The target is a chalcone isomerase domain-containing protein from Gammaproteobacteria, or possibly one domain of it.

Target sequence: MIYKVSFLLIALMSVKQTFAEELTTAPLYKQYDSWSYDHYRVITNNTRTLWFVDYYAISHRQNAQGDNALILTFIPDKLTQQKVRTATIEALEGSNLGINIHDPSIQKLANSLSVSLVKGDVIAIIYNGKSMQVQHNSDVIYQARSTSQQSMALSNIWLGESPVDDLL

Starting binder, a 63-residue minibinder: SEALKQIKEYEKSLKSEKDKKIFEKAFSRFQEFIKKMGLSAKEVEEYEKLFLKNIKKPLDFLN

Co-folded model of the target and the binder:
Amino acid sequence: MIYKVSFLLIALMSVKQTFAEELTTAPLYKQYDSWSYDHYRVITNNTRTLWFVDYYAISHRQNAQGDNALILTFIPDKLTQQKVRTATIEALEGSNLGINIHDPSIQKLANSLSVSLVKGDVIAIIYNGKSMQVQHNSDVIYQARSTSQQSMALSNIWLGESPVDDLL
Amino acid sequence: SEALKQIKEYEKSLKSEKDKKIFEKAFSRFQEFIKKMGLSAKEVEEYEKLFLKNIKKPLDFLN
């Protein structure tokens, strides 16, 4: 049996805060309509933990075509934008062998997903065959082609060959 | 064990009732995890050391 040491959070939090960067990314995806995922059937429901501490509930769903959706419901009272960014980058690095984390498309994905989160917030990651859309509480925060490197890298966090694991 | 004693001391050092409840739930889950593994006393203490080493940072990040 292989046990896994929990993700080290302190190294993740070393990035300087820049409030101006946060403000410049918010309007990019306002024109996109939020997609419904009511027609995606639940495959599994789990809770992700970090060393036995609840992090988020996750529902893996699929539509009739086999396209995936990942619906995350956050359990902590608050995660700051900086914590979310750092955690997103490290999850991408840990789940995608050889990824160039400095690639502009990977950085743009991470920046767009870097929203502060409060308890009960929902992040929905929806694939529909052509595109991938990320929503925060039904507001679109990112969209790209489903076959782009960043869209595939994102799904690898949970569905890839080296997914994030808890110790359970 | 000495590791278990240190875990209990850490729990007492937590200042907020919210943190204590989160810790208690996590420790209970950890104990269920290791109980199912049928470990020797030495192996149990090694896992207890890992729990104490690793629990502090998730408590800070997720709270």
């Amino acid at each position: 049996m292989i046990y896994k040491v929990s993700f080290l959070l302190i190294a993740l939090m070393s990035v300087k805060q820049t409030f101006a960067e946060e403000l410049t990314t918010a309007p990019l995806y306002k024109q996109y309509d939020s997609w419904s995922y009511d027609h995606y059937r639940v495959i599994t429901n789990n809770t992700r933990t970090l060393w036995f501490v609840d992090y988020y509930a996750i529902s893996h769903r699929q539509n009739a075509q086999g396209d995936n959706a990942l619906i995350l419901t956050f359990i902590p009272d608050k995660l700051t934008q900086q914590k979310v960014r750092t955690a997103t980058i490290e999850a991408l690095e840990g789940s995608n062998l050889g990824i160039n984390i400095h690639d502009p498309s990977i950085q743009k994905l991470a920046n767009s997903l870097s929203v502060s989160l409060v308890k009960g917030d929902v992040i929905a990651i929806i694939y529909n065959g052509k595109s991938m859309q990320v929503q925060h509480n039904s507001d679109v925060i990112y969209q790209a082609r489903s076959t782009s490197q960043q869209s595939m890298a994102l799904s690898n966090i949970w569905l890839g060959e080296s997914p994030v694991d808890d110790l359970l | 064990s000495e590791a278990l004693k240190q875990i209990k001391e850490y729990e007492k050092s937590l200042k907020s009732e919210k943190d204590k409840k989160i810790f208690e739930k996590a420790f209970s889950r950890f104990q269920e995890f290791i109980k199912k593994m049928g470990l020797s006393a030495k192996e149990v203490e090694e896992y207890e050391k890992l729990f104490l080493k690793n629990i502090k940072k998730p408590l800070d990040f997720l709270n």

The target's site centres on a loop bearing Trp51 and Phe52, flanked by strands carrying Leu50, Val53, Asp54 and Tyr55. Nearby lie a loop from Pro76 to Leu79 and a helix with Lys83 and Ala87. The binder meets this surface with its second and third helices. All structures and binding effects here are computed, so they are plausible estimates rather than measurements.

Every replacement is in the binder, and each mutant is made from and compared with the running best, initially the starting binder.

## Mutant 1

The replacements are Lys18 to Arg and Phe61 to Tyr. Lys18 forms a salt bridge with target Asp77, while Phe61 packs against target Leu50, Tyr55, Leu79 and Lys83. The result is a large predicted loss, with no reliable binding pose. A hydroxyl may suit the greasy pocket poorly, though the arginine could also be responsible.

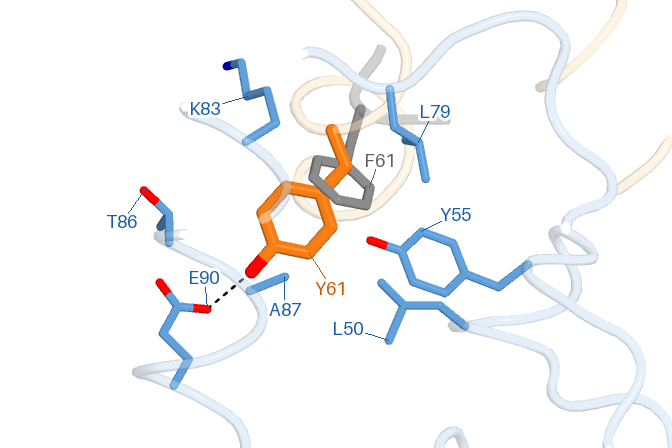
Phe61 to Tyr near target Leu50, Tyr55, Leu79 and Lys83, with the old side chain gray, the new one orange and target residues blue. Only one of the repeated predictions is pictured each time, with dashes for its possible hydrogen bonds; some don't hold up in repeat predictions, and the text doesn't count them.

## Mutant 2

This mutant combines Phe30 to Tyr, Tyr47 to Phe, Leu50 to Ala and Lys57 to His. Phe30 rests on target Phe52; the others graze target Tyr3, Trp51 and Ile10, respectively. The set is predicted to be severely damaging. No convincing complex emerges, and the four effects cannot be separated.

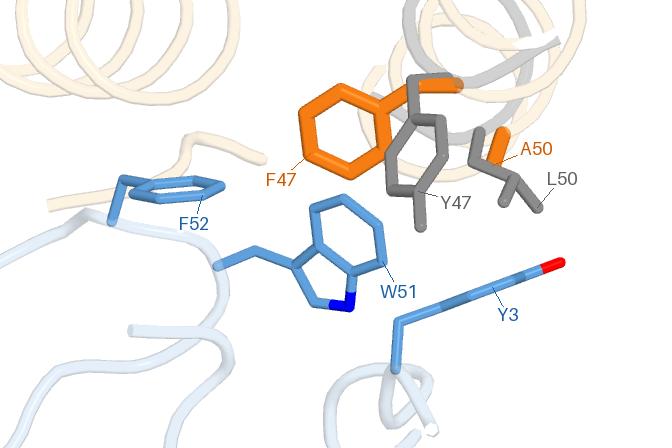
Tyr47 to Phe and Leu50 to Ala, overlaid on the earlier pose, with target Tyr3, Trp51 and Phe52.

## Mutant 3

Lys36 to Glu changes a residue with no lasting target contact, and Tyr47 to Trp one that brushes target Tyr3. A loss is predicted. Trp47 reaches target Trp51 and the binder's Lys57 and Pro58 add contacts, but its Phe61 and Leu62 both lose target Leu50, and Leu62 also loses target Val53. That trade may be unfavourable.

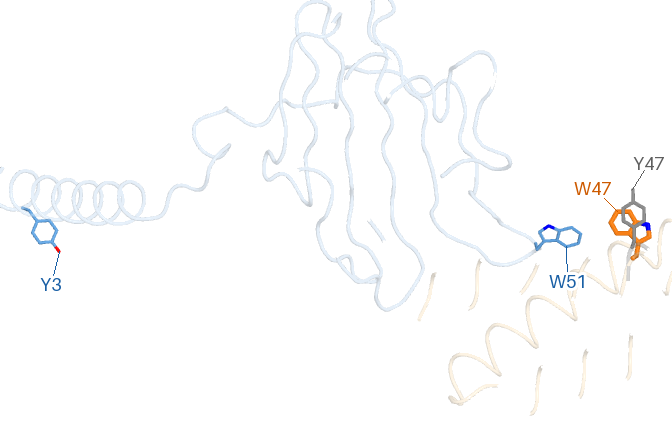
Tyr47 to Trp with target Tyr3 and Trp51.

## Mutant 4

Here the replacements are Phe30 to Trp, Tyr47 to Asn, Asn54 to Asp and Leu59 to Gln. Phe30 contacts target Phe52, Asn54 lies against target Trp51, Tyr47 skims target Tyr3, and Leu59 has no regular partner. The predicted loss is large, and the binder's placement is uncertain. Crowding at target Phe52 or a new charge beside target Trp51 could contribute.

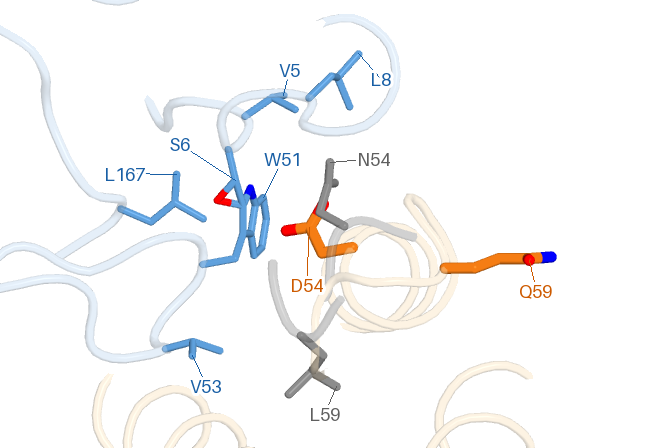
Asn54 to Asp and Leu59 to Gln, overlaid on the earlier pose, with target Leu8, Trp51 and Val53.

## Mutant 5

Arg29 to Glu stands alone. The arginine packs against target Phe52, hydrogen-bonds to its backbone and forms a salt bridge with target Asp54. This is predicted to be highly damaging, leaving no dependable pose. Glutamate cannot donate that hydrogen bond and probably repels the aspartate.

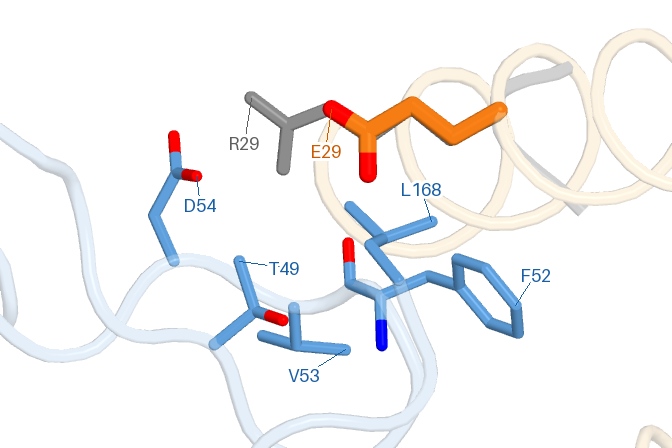
Arg29 to Glu, overlaid on the earlier pose, with target Phe52, Val53 and Asp54.

## Mutant 6

Phe30 to Met and Phe51 to Val alter two rings that press on target Phe52. The pair brings a large predicted loss, without a credible docked structure. Smaller, nonaromatic side chains probably enclose the target's ring less well.

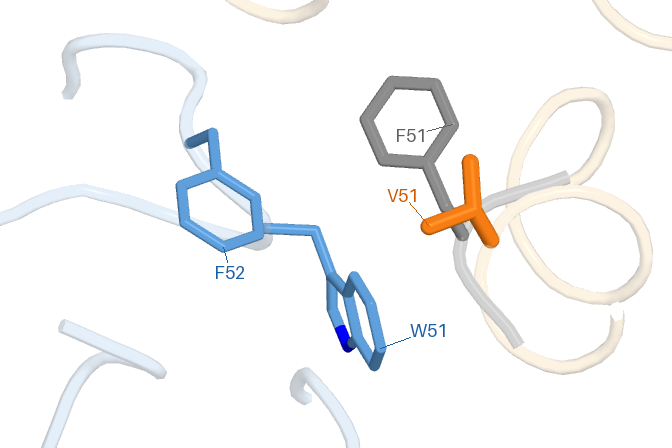
Phe51 to Val, overlaid on the earlier pose, with target Trp51 and Phe52.

## Mutant 7

Phe30 to Leu changes just one of those neighbours of target Phe52. It is predicted to be damaging. Leu30 still touches the ring, but the binder shifts: its Lys18 and Lys25 lose their salt bridges to target Asp77 and Asp54, and its Phe51 leaves target Phe52. New contacts, including a salt bridge from binder Lys57 to target Glu90, apparently fail to compensate. The shape of phenylalanine seems to matter beyond its greasiness.

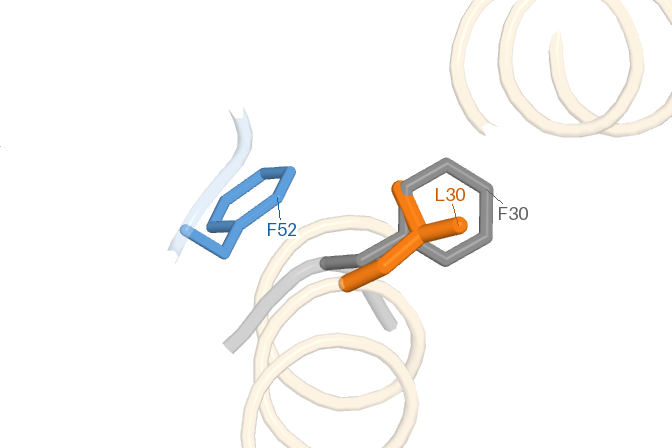
Phe30 to Leu with target Phe52.

## Mutant 8

This mutant carries Lys25 to Arg, Ala26 to Glu, Ile55 to Glu and Leu62 to Lys. Lys25 pairs with target Asp54, Ala26 sits against target Phe52, and Ile55 grazes target Trp51 and Val53. Leu62 covers target Leu50, Val53, Tyr55 and Pro76. A heavy loss is predicted, and no pose is trustworthy. Three new charges at nonpolar positions are a plausible cause.

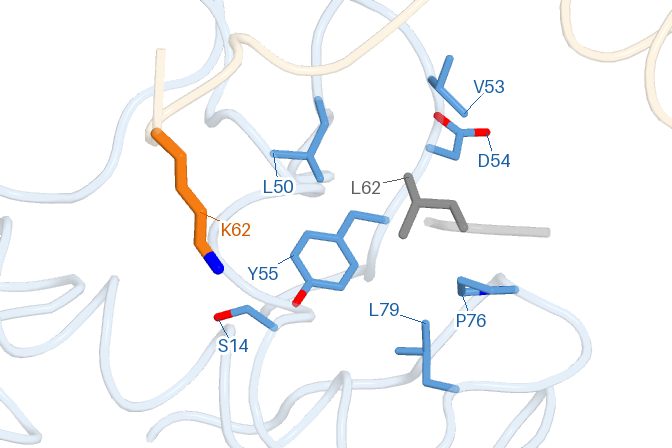
Leu62 to Lys, overlaid on the earlier pose, with target Leu50, Val53, Tyr55 and Pro76.

## Mutant 9

Pro58 to Ile changes a third-helix residue that touches target Leu50. The outcome is a predicted gain, and this mutant becomes the running best. Ile58 contacts target Leu50, Trp51 and Val53, while binder Leu62 gives up target Leu50, Val53 and Tyr55. Isoleucine probably fills this hydrophobic patch better, and it restores a backbone NH that may steady the helix.

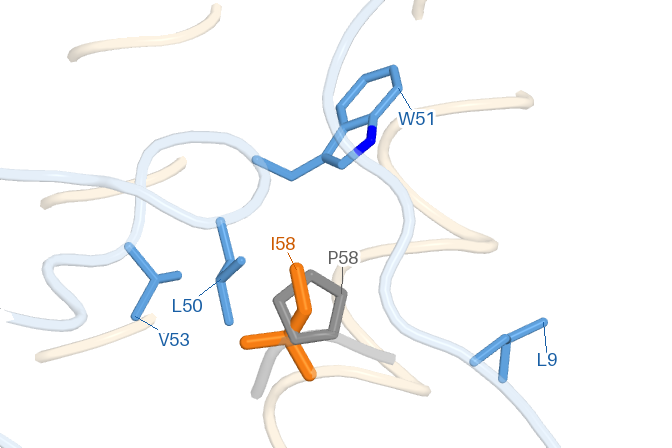
Pro58 to Ile with target Leu50, Trp51 and Val53.

## Mutant 10

Phe30 to Tyr, against target Phe52, is paired with Glu46 to Asn, which has no persistent target contact. Together they are predicted to be damaging. Tyr30 keeps the contact and Asn46 makes none, so the contacts offer no explanation. Burying the hydroxyl may be costly.

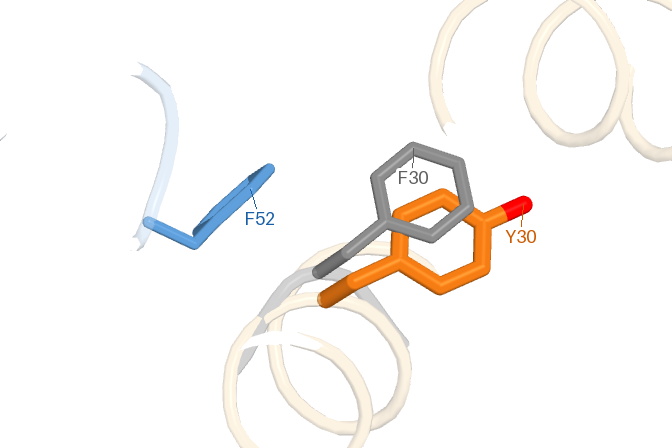
Phe30 to Tyr with target Phe52.

## Mutant 11

The replacements are Ile22 to Trp, Leu50 to Met, Asn54 to Tyr and Phe61 to Glu. Ile22 touches target Val53, and the binder's Leu50 and Asn54 touch target Trp51. Phe61 occupies its pocket, now including target Ala87. The predicted loss is large, with no settled pose. Added bulk and a charge in the pocket are both suspects.

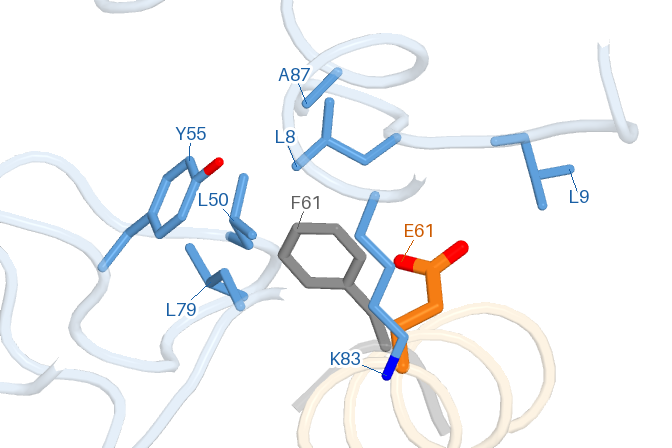
Phe61 to Glu, overlaid on the earlier pose, with target Leu50, Tyr55, Leu79, Lys83 and Ala87.

## Mutant 12

Phe33 to Trp enlarges a ring lying on target Phe52, and Glu43 to Ser changes a residue without a steady partner. The pair is predicted to be advantageous and is carried forward. Trp33 touches target Val5 as well as Phe52, while Ser43 stays clear. Binder Arg29 gains packing and a hydrogen bond with target Tyr3, and binder Tyr47 meets target Phe7. The broader ring may extend the interface, though its effect is not isolated.

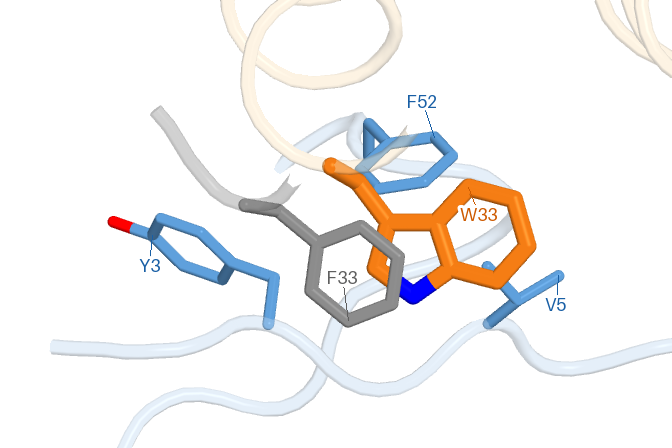
Phe33 to Trp with target Tyr3, Val5 and Phe52.

## Mutant 13

Phe51 to Tyr comes with Ile55 to Glu. Phe51 now contacts both target Trp51 and Phe52, and Ile55 brushes target Val53. This is predicted to be very damaging, and the complex cannot be modelled with confidence. Both replacements add polarity where water is probably excluded.

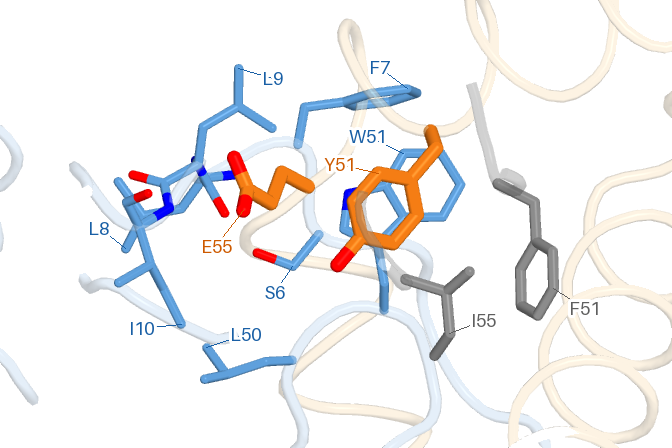
Phe51 to Tyr and Ile55 to Glu, overlaid on the earlier pose, with target Phe7, Leu50 and Trp51.

## Mutant 14

Ala26 to Lys and Tyr47 to Trp change residues resting on target Phe52 and Phe7, respectively. A large predicted loss follows, with no clear binding arrangement. A long, charged lysine may not fit where alanine meets the target's ring.

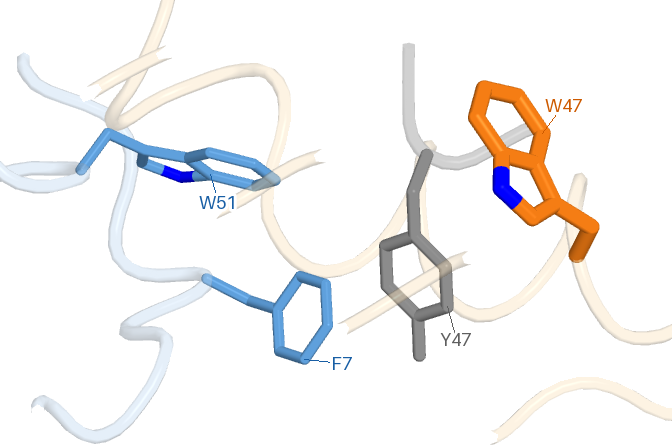
Tyr47 to Trp, overlaid on the earlier pose, with target Phe7 and Trp51.

## Mutant 15

This mutant combines Gln6 to Ala, Ser43 back to Glu, Tyr47 to Trp and Asp60 to Glu. Gln6 and Ser43 make no lasting target contact, Tyr47 lies on target Phe7, and the backbone of Asp60 hydrogen-bonds to target Lys83. A gain is predicted, and all four enter the running best.

Trp47 packs against target Trp51 and Glu60 keeps the backbone bond. Binder Arg29 loses its hydrogen bond to target Tyr3, and binder Ile58 loses target Trp51. The tryptophan pairing may help, but Trp47 also appears in mutants 3 and 14, so any benefit seems to depend on its context.

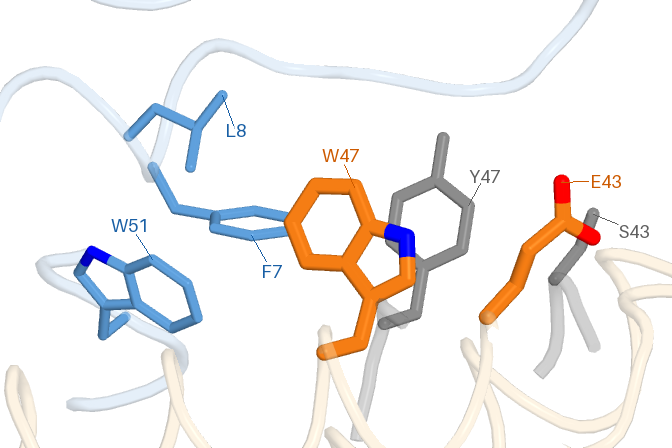
Tyr47 to Trp and Ser43 to Glu with target Phe7, Leu8 and Trp51.

## Mutant 16

Asn54 to Trp is a single replacement at a residue touching target Trp51. It is predicted to be strongly damaging. Yet Trp54 keeps that contact and adds target Leu8, while the binder's Lys18 and Ile58 gain packing on target Asp77 and Trp51. These contacts do not explain the result; the bulky ring may fit with strain.

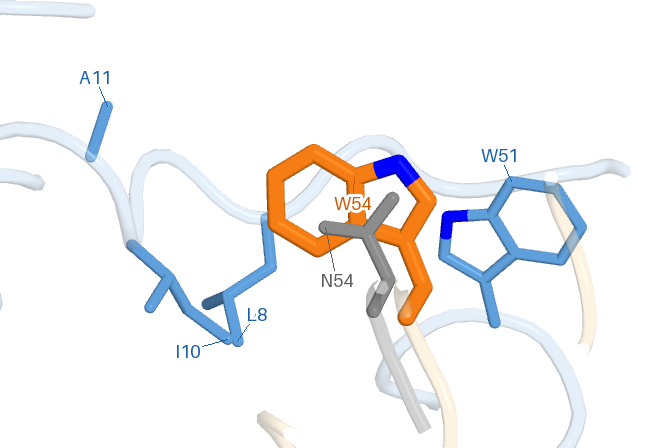
Asn54 to Trp with target Leu8, Ile10, Ala11 and Trp51.

## Mutant 17

The replacements are Ala26 to Tyr, Ile55 to Gly, Phe61 to Leu and Leu62 to Tyr. Ala26 abuts target Phe52, Ile55 skims target Trp51 and Val53, Phe61 fills the pocket by target Tyr55, and Leu62 touches target Pro76. The predicted loss is large, and no reliable pose remains. Crowding at position 26, a helix loosened by glycine or an underfilled pocket could each contribute.

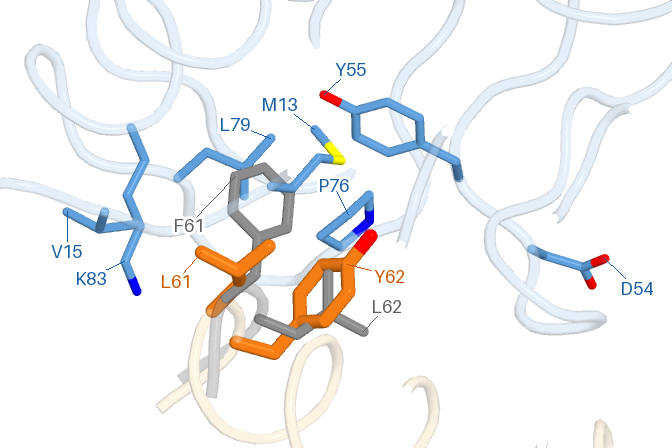
Phe61 to Leu and Leu62 to Tyr, overlaid on the earlier pose, with target Tyr55, Pro76, Leu79 and Lys83.

## Mutant 18

Trp33 back to Phe accompanies Val44 to Ala, Lys49 to Gly and Asn54 to Ala. Trp33 touches target Phe52 and Asn54 target Trp51; the other two have no steady partner. The combination is predicted to be severely damaging. Phe33 and Ala54 retain those contacts, and binder Phe61 loses target Leu50 while small gains appear elsewhere. Smaller side chains and a mid-helix glycine may weaken both packing and fold.

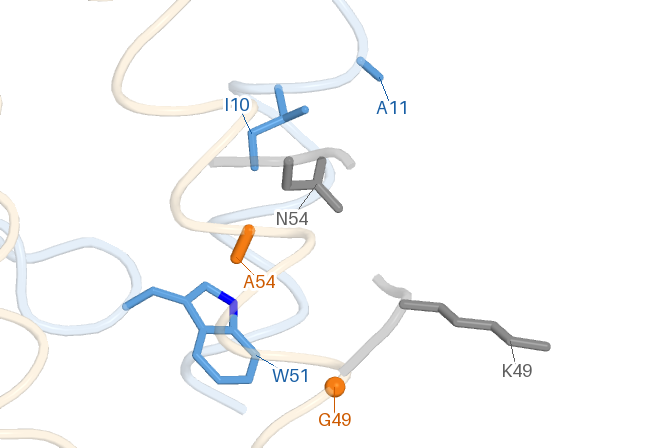
Asn54 to Ala and Lys49 to Gly with target Ile10, Ala11 and Trp51.

## Mutant 19

This mutant carries Ile22 to Val, Glu60 back to Asp, Phe61 to Glu and Asn63 to Asp. Ile22 touches target Val53, Phe61 sits in its pocket, the backbones of Glu60 and Phe61 bond to target Lys83, and Asn63 grazes that lysine. A large loss is predicted.

Val22 keeps its contact and both backbone bonds survive. Glu61 hydrogen-bonds to target Tyr55 but no longer packs on target Leu50, Lys83 or Ala87, and binder Lys18 loses its salt bridge. One polar bond probably cannot repay the lost hydrophobic packing.

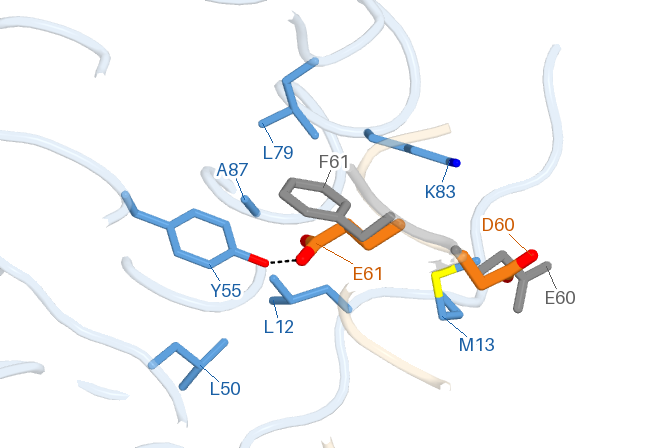
Phe61 to Glu and Glu60 to Asp with target Leu50, Tyr55, Leu79, Lys83 and Ala87.

## The final design

The best design overall is mutant 15, a large predicted gain over the start, with a confidently modelled interface. It carries Gln6 to Ala, Phe33 to Trp, Tyr47 to Trp, Pro58 to Ile and Asp60 to Glu.

Final sequence: SEALKAIKEYEKSLKSEKDKKIFEKAFSRFQEWIKKMGLSAKEVEEWEKLFLKNIKKILEFLN

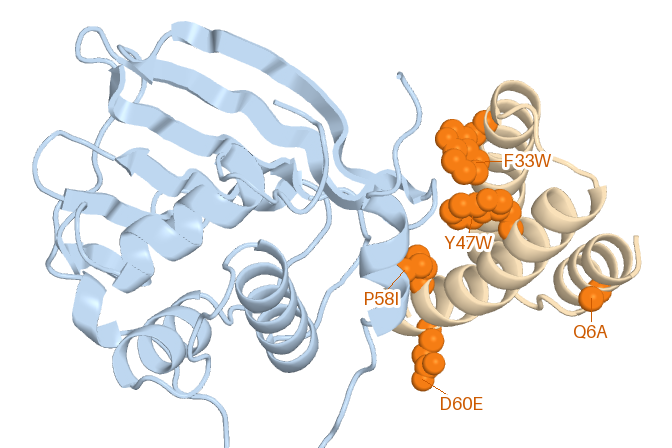
The final complex, with the target pale blue, the binder pale orange and side chains that differ from the start as orange spheres.

## What this target wants

The predictions favour a close hydrophobic enclosure of target Phe52, built from the binder's small Ala26 and aromatic Phe30, Trp33 and Phe51. Binder Arg29 completes it by bonding to the target backbone and target Asp54, while the binder's Lys25 and Lys18 pair with target Asp54 and Asp77.

Against target Trp51, they favour binder Trp47, Leu50 and a compact Asn54. Target Leu50 and Val53 suit a branched nonpolar residue such as binder Ile58, and the pocket lined by target Tyr55, Leu79, Lys83 and Ala87 suits binder Phe61.

The clearest things to avoid, each tested alone, are an acid at binder position 29, leucine at 30 and tryptophan at 54. Combined replacements also argue, less firmly, against bulk at 26 and against hydroxyls or charges at 30, 51, 55 and 61. Extra contacts alone do not ensure a predicted gain.